Mutations in an antibody Fv modelled against a T9SS target domain

The target is a protein from Ignavibacteriota containing a type IX secretion system (T9SS) C-terminal target domain, and the sequence used may be just one domain of it. The site spans several strands and their adjoining loops, mixing hydrophobic and charged side chains. All structures are computed, and each outcome describes a predicted shift in binding rather than a measurement.

Target sequence: MKLLVKYDPVENNDFSIIPKIFSLSQNYPNPFNPTTKIKYSLPIDARVNLIIYDILGREVKRLVSDEIIKAGNHTVEFNGTNLASGVYFYRLETDKFTDTKKMVLVK

Starting Fv: VH: QVQLVQSGAEVVKPGASVKVSCKASGYNFTEGYMHWVRQAPGQGLEWIGSILVKRGFPNYAQKFQGRATLTVDTSISTAYMELSRLRSDDTAVYYCTRVYLKGGEYFLVWGKGTTVTVSS VL: DIVMTQTPLSLSVTPGQPASISCKSSQSWYPEFLSLTLSWYLQKPGQSPQSLIYKASNRLSGVPDRFSGSGSGTDFTLKISRVEAEDVGVYYCGQILFMILTFGSGTKVEIK

This is the structural model for those sequences.
Amino acid sequence: MKLLVKYDPVENNDFSIIPKIFSLSQNYPNPFNPTTKIKYSLPIDARVNLIIYDILGREVKRLVSDEIIKAGNHTVEFNGTNLASGVYFYRLETDKFTDTKKMVLVK
Amino acid sequence: QVQLVQSGAEVVKPGASVKVSCKASGYNFTEGYMHWVRQAPGQGLEWIGSILVKRGFPNYAQKFQGRATLTVDTSISTAYMELSRLRSDDTAVYYCTRVYLKGGEYFLVWGKGTTVTVSS
Amino acid sequence: DIVMTQTPLSLSVTPGQPASISCKSSQSWYPEFLSLTLSWYLQKPGQSPQSLIYKASNRLSGVPDRFSGSGSGTDFTLKISRVEAEDVGVYYCGQILFMILTFGSGTKVEIK
């Protein structure tokens, strides 16, 4: 049987405490230059998309692309080096939870 | 040529639901969002919500949360807006509209509207 | 929620005279980027709205050059240098912000 998804448990921030609810946190730092961190929480294993959009709603980057992610607290780094300064949106999508936050890239 | 063709006028009773359709042609329907906007007689434009077509994920104005339902059927390039528990003040023209990007310009393409009359 | 406030609510203009419509957005979060989402629309009697201006000041192809948009931050203006009979209708400002579409209250323009 092949492992189709690579997952490094050491990279999860806190496997000993499973969150009670889904959540998407405000990125930090914000404004950012050129990198920021986006945190989200899963109370159960879920199929996750975490997608960055521009101000018109065009997709800019997929940080998590249709991937089964284990329950826990997760952190993803986003690098905006190749993007113009401006307002961007990040959206967490699962079967049971969606949320969208905005962030500002200031170079 | 991009077109949005909406379903015909509806007369419905208070407390009922209505479902308006919007059939798209002339572009890749799964790209982008479909917005729904209404206009009561003599009133301005009121945004109801939007749906990300490819993933079927809606976003609603607070006023319509819990009453409006936005769906899509990508096999026939059609978006739907359903409004439940209708009241007389839901009488309006209901539009579908979307952002279209061409040659560095962007603009809204509008359906012709569907008149919904809520009458006892 | 973003509120777009237009002034005046109505305007009665002698043909050939200028008209000016103001739009103010309640959204002040990084306003230097918000002009990129600001558009102007005209709804002629009995028709669906039509786009005139995008990015606050850019006329769409086919829009007469008597229409001009300006402004930045939270304050925007649409000017019609010489109003013609075909310009009658209700003008809306609006913002497209990701999945959200917001409209101003509207300004009715009439010929007197």
């Amino acid at each position: 049987m092949k492992l189709l998804v690579k997952y490094d448990p050491v990279e999860n921030n806190d496997f000993s405490i499973i969150p009670k609810i889904f959540s998407l946190s405000q990125n930090y730092p914000n404004p950012f230059n050129p990198t920021t961190k986006i945190k989200y929480s899963l109370p159960i294993d879920a199929r996750v998309n975490l997608i960055i959009y521009d101000i018109l709603g065009r997709e800019v980057k997929r940080l998590v692309s249709d991937e089964i992610i284990k329950a826990g607290n997760h952190t993803v780094e986003f690098n905006g080096t190749n993007l113009a300064s401006g307002v961007y949106f990040y959206r967490l999508e699962t079967d049971k939870f969606t949320d969208t936050k905005k962030m500002v890239l200031v170079k | 040529q991009v077109q949005l063709v909406q379903s015909g006028a509806e007369v419905v009773k208070p407390g009922a639901s209505v479902k308006v359709s919007c059939k798209a042609s002339g572009y890749n329907f799964t790209e982008g969002y479909m917005h729904w906007v209404r206009q009561a007689p003599g009133q301005g434009l009121e945004w109801i919500g939007s749906i990300l077509v490819k993933r079927g994920f809606p976003n609603y104005a607070q006023k319509f949360q819990g009453r409006a339902t936005l769906t899509v059927d990508t096999s026939i390039s059609t978006a739907y807006m359903e409004l439940s528990r209708l009241r007389s003040d839901d009488t309006a023209v209901y539009y579908c509209t979307r952002v279209y990007l061409k040659g560095g310009e962007y603009f809204l393409v509008w359906g012709k509207g569907t008149t919904v009359t809520v009458s006892s | 929620d973003i509120v777009m406030t237009q002034t005046p609510l109505s305007l009665s203009v002698t043909p050939g005279q200028p008209a000016s419509i103001s739009c103010k957005s309640s959204q002040s979060w990084y306003p230097e980027f918000l002009s990129l989402t600001l558009s102007w629309y005209l709804q002629k009697p009995g028709q669906s709205p039509q786009s005139l201006i995008y990015k606050a000041s850019n006329r769409l192809s086919g829009v007469p050059d008597r229409f001009s948009g300006s402004g930045s931050g939270t304050d925007f203006t649409l000017k019609i240098s010489r109003v013609e009979a075909e310009d009658v209708g209700v003008y809306y400002c609006g913002q497209i912000l990701f999945m959200i579409l917001t409209f101003g209250s509207g300004t009715k323009v009439e010929i007197k």

Numbering is sequential along each chain and follows no antibody convention. Binder residues are labelled heavy or light, and all others belong to the target. Each round mutates the parent, the best design so far, which is kept unless a variant improves on it.

Round 1 changes heavy tyrosine 33 to phenylalanine, and the variant is predicted to perform on par with the parent. Either ring, in CDR-H1, rests against target Gly57, so the hydroxyl appears to add little. Heavy Tyr33 stays.

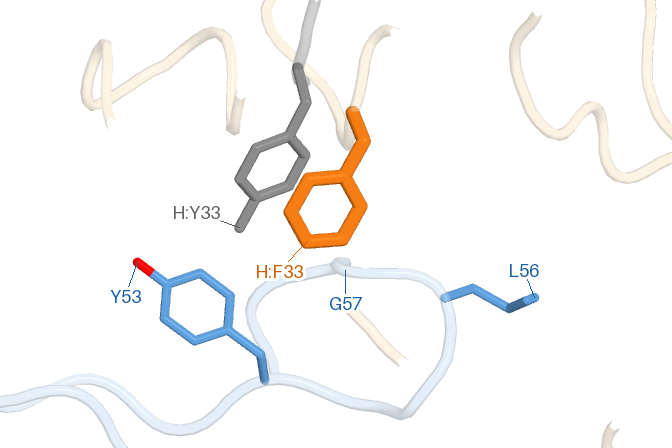
Heavy tyrosine 33 to phenylalanine near target Tyr53, Leu56 and Gly57, with the old side chain gray, the new one orange and the target blue, as in all close-ups. These views use one predicted model apiece and draw its polar contacts as dashes; the discussion ignores those that don't recur across predictions.

Round 2 changes heavy tyrosine 106 to valine and light phenylalanine 98 to serine, which sharply reduces predicted binding. In the parent, heavy Tyr106 in CDR-H3 contacts Leu56. Light Phe98 in CDR-L3 lies against Tyr53, Gly57, Phe89 and Thr100, and its backbone hydrogen-bonds to that of Ile55. The variant cannot be placed reliably on the target, and either lost ring could be responsible.

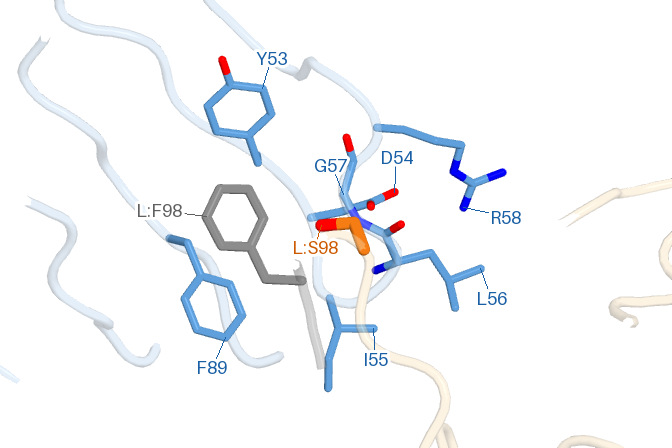
Light phenylalanine 98 to serine near target Tyr53, Gly57 and Phe89, with the variant overlaid on the parent's pose.

Round 3 changes only light phenylalanine 98 to isoleucine, and the Fv is expected to bind far less avidly. Again no dependable pose emerges. Isoleucine is still hydrophobic, so this patch probably needs the reach and flat face of an aromatic ring.

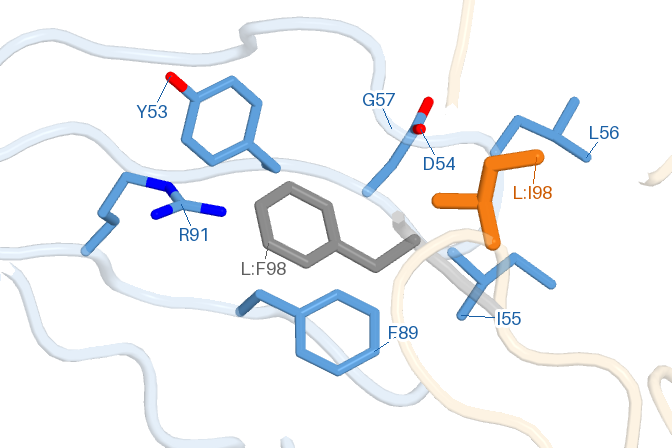
Light phenylalanine 98 to isoleucine near target Tyr53, Ile55 and Phe89.

Round 4 introduces heavy leucine 101 to glutamine, heavy tyrosine 106 to phenylalanine and light phenylalanine 98 to isoleucine, greatly lowering predicted affinity. Both heavy residues contact Leu56 in the parent, but the variant's placement is uncertain. The light mutation does comparable damage alone, so little is learned about the other two.

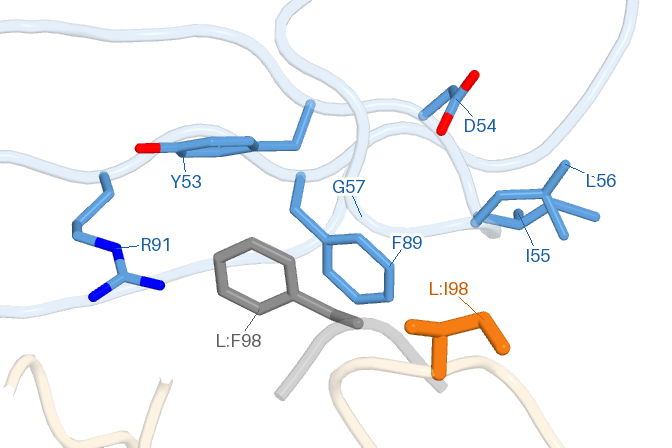
Light phenylalanine 98 to isoleucine in round 4, near target Tyr53, Gly57 and Phe89.

Round 5 changes heavy proline 58 to alanine and light leucine 36 to glutamate, and the variant is predicted to outperform the parent. Neither position, in CDR-H2 and CDR-L1 respectively, touches the target consistently before or after. Heavy Phe57 gains contact with Thr98, hinting at an indirect effect on loop shape, though the cause is unclear. Both mutations are carried forward.

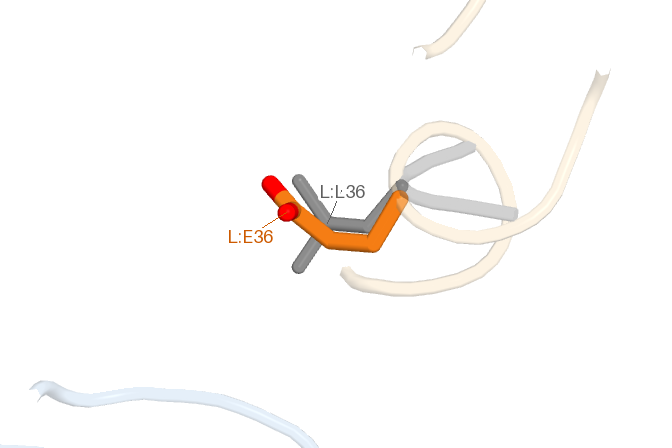
Light leucine 36 to glutamate with the two models superposed and no target residue close enough to draw.

Round 6 changes heavy tyrosine 33 to proline, which greatly improves predicted binding. In this parent the tyrosine touches Leu56 and Gly57, whereas proline touches only Gly57. Heavy Phe57 loses Thr98, and heavy Arg55 comes near the similarly charged Arg91. These contacts do not explain the gain. Since phenylalanine made little difference here, proline may help by being compact or by restraining the backbone. This variant becomes the parent.

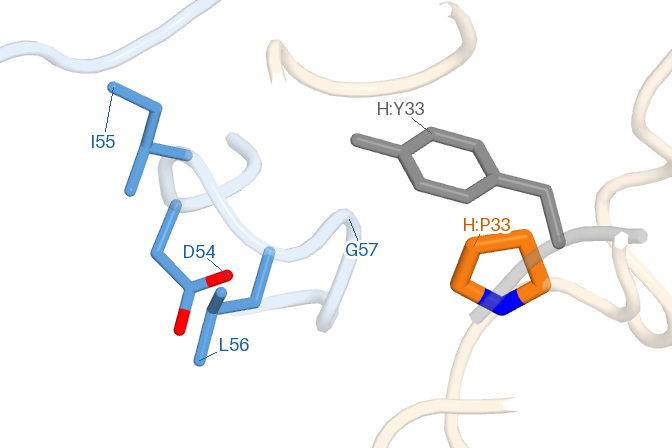
Heavy tyrosine 33 to proline beside target Asp54, Ile55, Leu56 and Gly57.

Round 7 changes heavy phenylalanine 57 to tyrosine, and in the model the Fv may well bind just as before. Both rings lie against Arg91. Added contacts from light Trp29 to Val104 and light Tyr30 to Pro31 bring no evident benefit, and the parent stands.

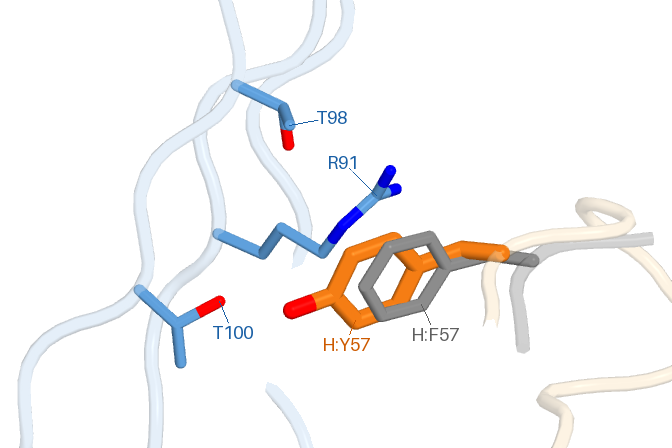
Heavy phenylalanine 57 to tyrosine near target Arg91, Thr98 and Thr100.

Round 8 introduces heavy arginine 55 to histidine and heavy tyrosine 106 to serine, lowering predicted affinity. Heavy Arg55 in CDR-H2 touches Ile51 and forms a salt bridge with Glu93, despite nearby Arg62 and Arg91. Histidine keeps only the Ile51 contact, while serine scarcely reaches Leu56. Lost charge pairing and lost hydrophobic cover are both plausible causes.

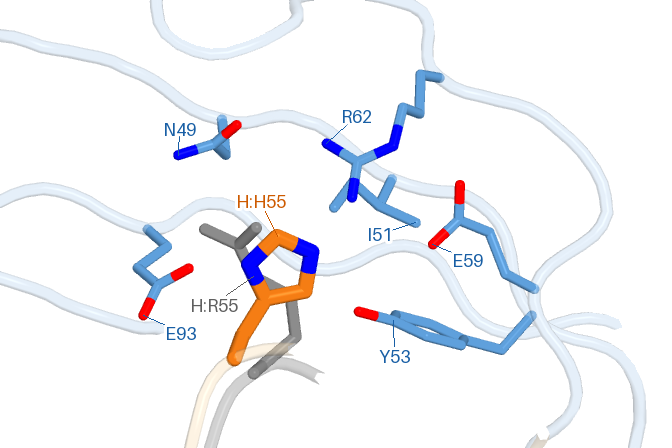
Heavy arginine 55 to histidine near target Ile51, Arg62 and Glu93.

Round 9 changes heavy arginine 55 to asparagine, light tryptophan 29 to glutamine and light phenylalanine 33 to isoleucine, and the variant is predicted to perform worse than the parent. Asparagine trades the Glu93 salt bridge for a hydrogen bond. In CDR-L1, glutamine gives up the tryptophan's contacts with Val87 and Lys102, and isoleucine keeps Val87 but loses Gly86 and Val104. A new salt bridge from heavy Lys54 to Glu59 apparently cannot compensate.

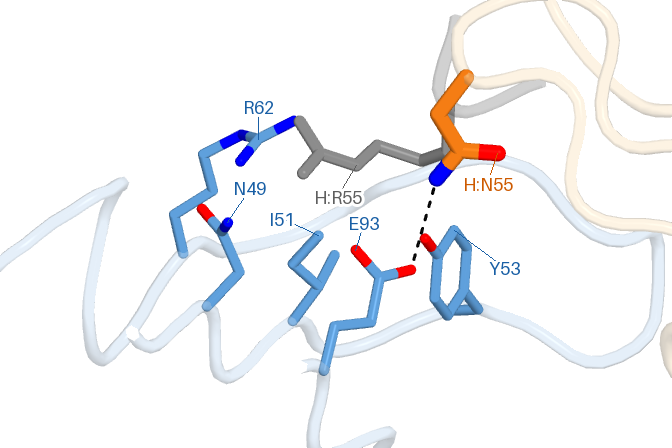
Heavy arginine 55 to asparagine near target Ile51, Arg62 and Glu93.

Round 10 changes heavy phenylalanine 57 to tyrosine, heavy leucine 101 to isoleucine and light leucine 34 to isoleucine, which improves predicted binding. The tyrosine reaches Thr98 as well as Arg91. Heavy Ile101 touches Leu56 and Arg58, where this parent's leucine touches only Arg58. Light position 34 makes no lasting contact either way. Better packing may explain the gain, but the tyrosine alone was neutral and neither isoleucine is tested separately. All three are carried forward.

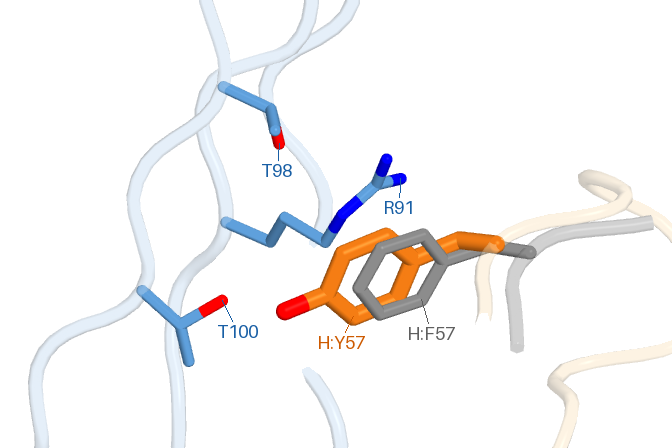
Heavy phenylalanine 57 to tyrosine in round 10, near target Arg91, Thr98 and Thr100.

Round 11 changes heavy proline 33 to arginine, heavy tyrosine 57 to arginine and light leucine 97 to tyrosine, and the Fv is expected to bind less avidly. Heavy Arg57 gains a salt bridge to Glu93 and hydrogen bonds to Thr98 and the Thr94 backbone. Light Tyr97 keeps Phe89, adds Ile55 and hydrogen-bonds to Lys102. However, heavy Arg33 gives up Gly57 and sits near positive Arg91, and heavy Leu52 loses Tyr53. Repulsion and the loss of proline may outweigh the new bonds.

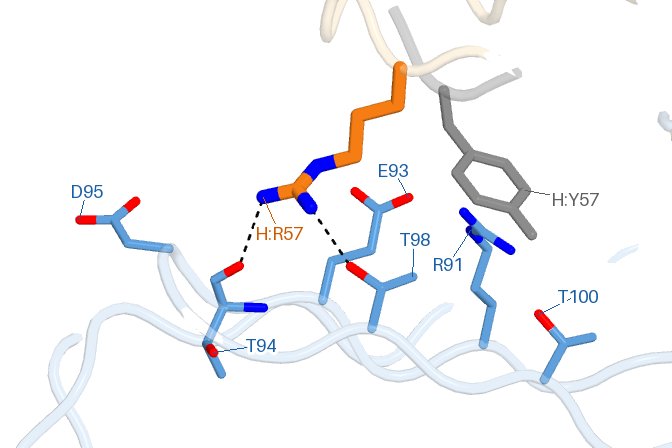
Heavy tyrosine 57 to arginine near target Glu93, Thr94 and Thr98.

Round 12 introduces heavy lysine 54 to isoleucine, heavy arginine 55 to glutamine and heavy tyrosine 57 to asparagine, lowering predicted affinity. Isoleucine removes a positive charge near Arg62 but makes no stable contact. Glutamine touches Glu93 and asparagine hydrogen-bonds to it, yet the salt bridge and the ring against Arg91 and Thr98 are gone. Relieving repulsion seems not to repay these losses.

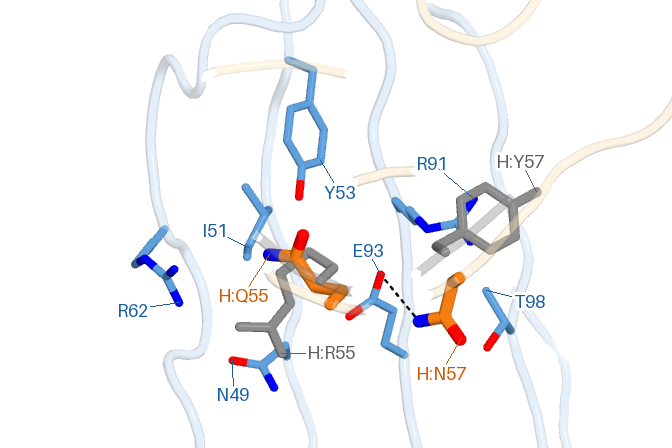
Heavy arginine 55 to glutamine and heavy tyrosine 57 to asparagine near target Arg91, Glu93 and Thr98.

Round 13 changes light tyrosine 30 to serine, and the variant is predicted to match the parent. The tyrosine rests on Pro31 and Val104, while serine only grazes Val104, suggesting that this packing contributes little. The parent is retained.

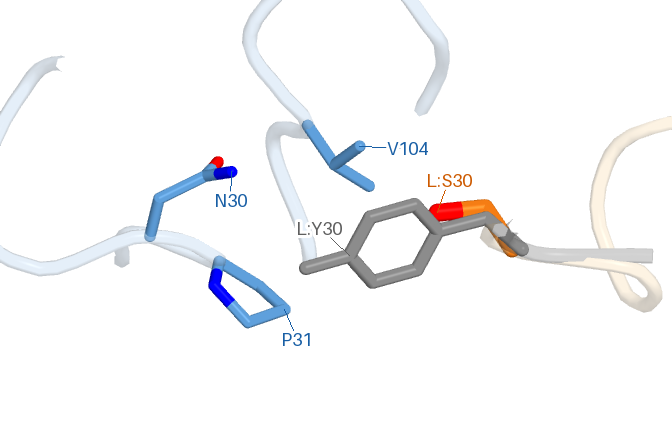
Light tyrosine 30 to serine near target Asn30, Pro31 and Val104.

Round 14 changes heavy arginine 55 to isoleucine and heavy tyrosine 106 to leucine, which sharply reduces predicted binding. Leucine still contacts Leu56, but isoleucine loses the salt bridge and only brushes Tyr53, Arg62, Arg91 and Glu93. Heavy Tyr57 loses Thr98, and heavy Ile101 loses Leu56 and Arg58. A short nonpolar side chain probably suits this charged patch poorly, although the two mutations are not separated.

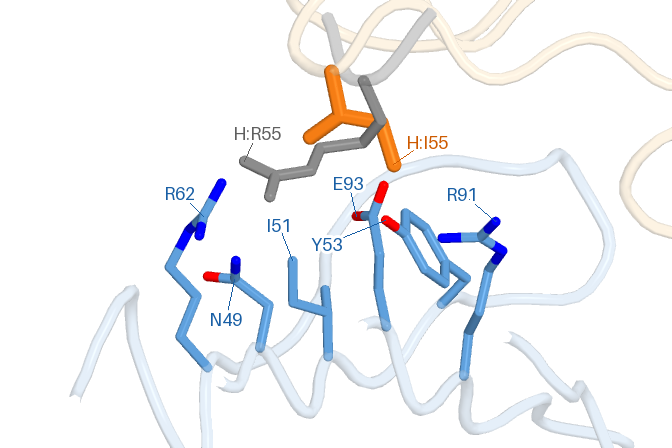
Heavy arginine 55 to isoleucine near target Tyr53, Arg62, Arg91 and Glu93.

Round 15 changes heavy valine 99 to leucine, and the Fv is expected to bind less avidly. Both side chains contact Leu56 from CDR-H3, but heavy Tyr57 loses Thr98. The extra bulk may nudge the interface apart, though the contacts say little.

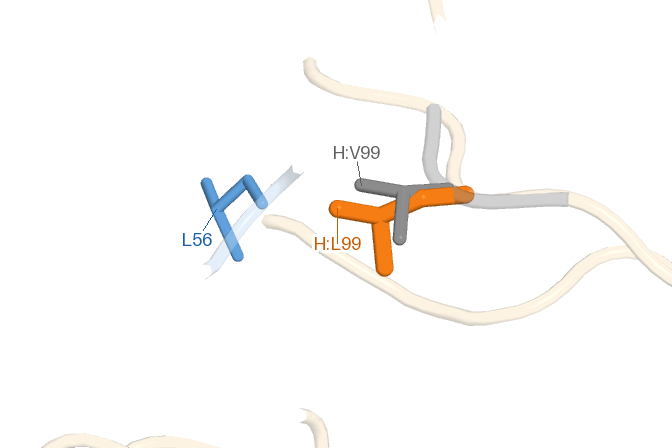
Heavy valine 99 to leucine beside target Leu56.

Round 16 introduces heavy leucine 52 to proline and light phenylalanine 33 to methionine, lowering predicted affinity. Proline abandons Tyr53 and merely skims Arg91. Heavy Arg55 loses Ile51, and heavy Tyr57 swaps its packing on Arg91 for a backbone hydrogen bond, suggesting a rearranged CDR-H2. Methionine keeps Ser85, Gly86, Val87 and Val104 but misses Val106. Either mutation could contribute.

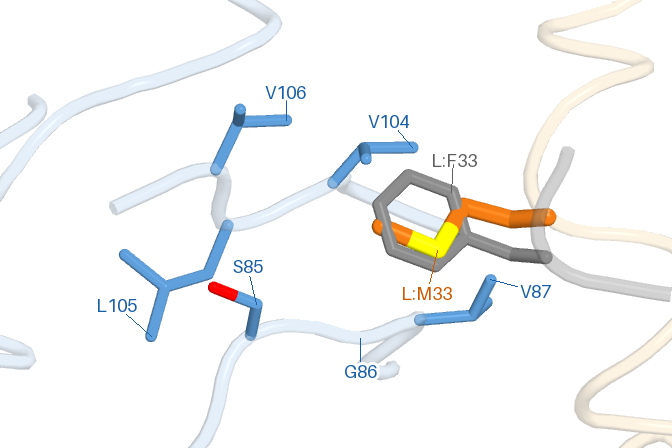
Light phenylalanine 33 to methionine near target Val87, Val104 and Val106.

The best design is that of round 10, carrying heavy Pro33, Tyr57, Ala58 and Ile101 with light Ile34 and Glu36. It is predicted to bind far better than the starting Fv, and its interface is modelled with confidence.

Final Fv: VH: QVQLVQSGAEVVKPGASVKVSCKASGYNFTEGPMHWVRQAPGQGLEWIGSILVKRGYANYAQKFQGRATLTVDTSISTAYMELSRLRSDDTAVYYCTRVYIKGGEYFLVWGKGTTVTVSS VL: DIVMTQTPLSLSVTPGQPASISCKSSQSWYPEFISETLSWYLQKPGQSPQSLIYKASNRLSGVPDRFSGSGSGTDFTLKISRVEAEDVGVYYCGQILFMILTFGSGTKVEIK

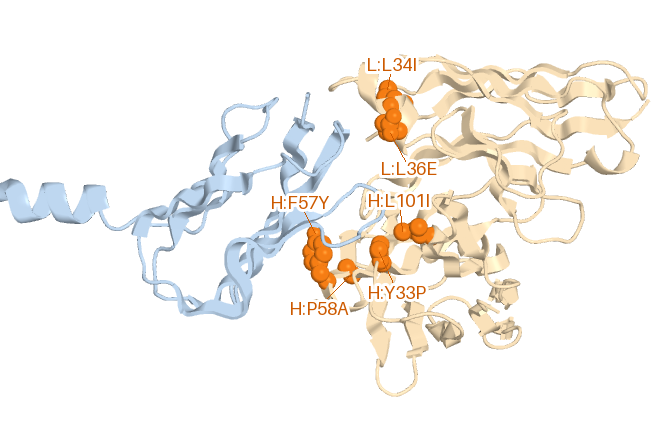
The final complex, with the target pale blue, the binder pale orange and side chains that differ from the start as orange spheres.

The predictions most clearly favor an aromatic ring at light 98, against Tyr53 and Phe89, and proline at heavy 33, beside Gly57. Around Leu56 they favor close-fitting hydrophobic side chains: heavy Val99, Ile101 and Tyr106. Less certainly, because they are only changed in combination, they favor heavy Arg55 paired with Glu93, heavy Leu52 on Tyr53, and light Trp29 and Phe33 over Val87. Heavy 57 accepts either phenylalanine or tyrosine against Arg91, and light 30 tolerates a small polar residue. The predictions argue against removing the light 98 ring, enlarging heavy 99, giving up the Glu93 salt bridge, or exchanging established packing for extra polar bonds.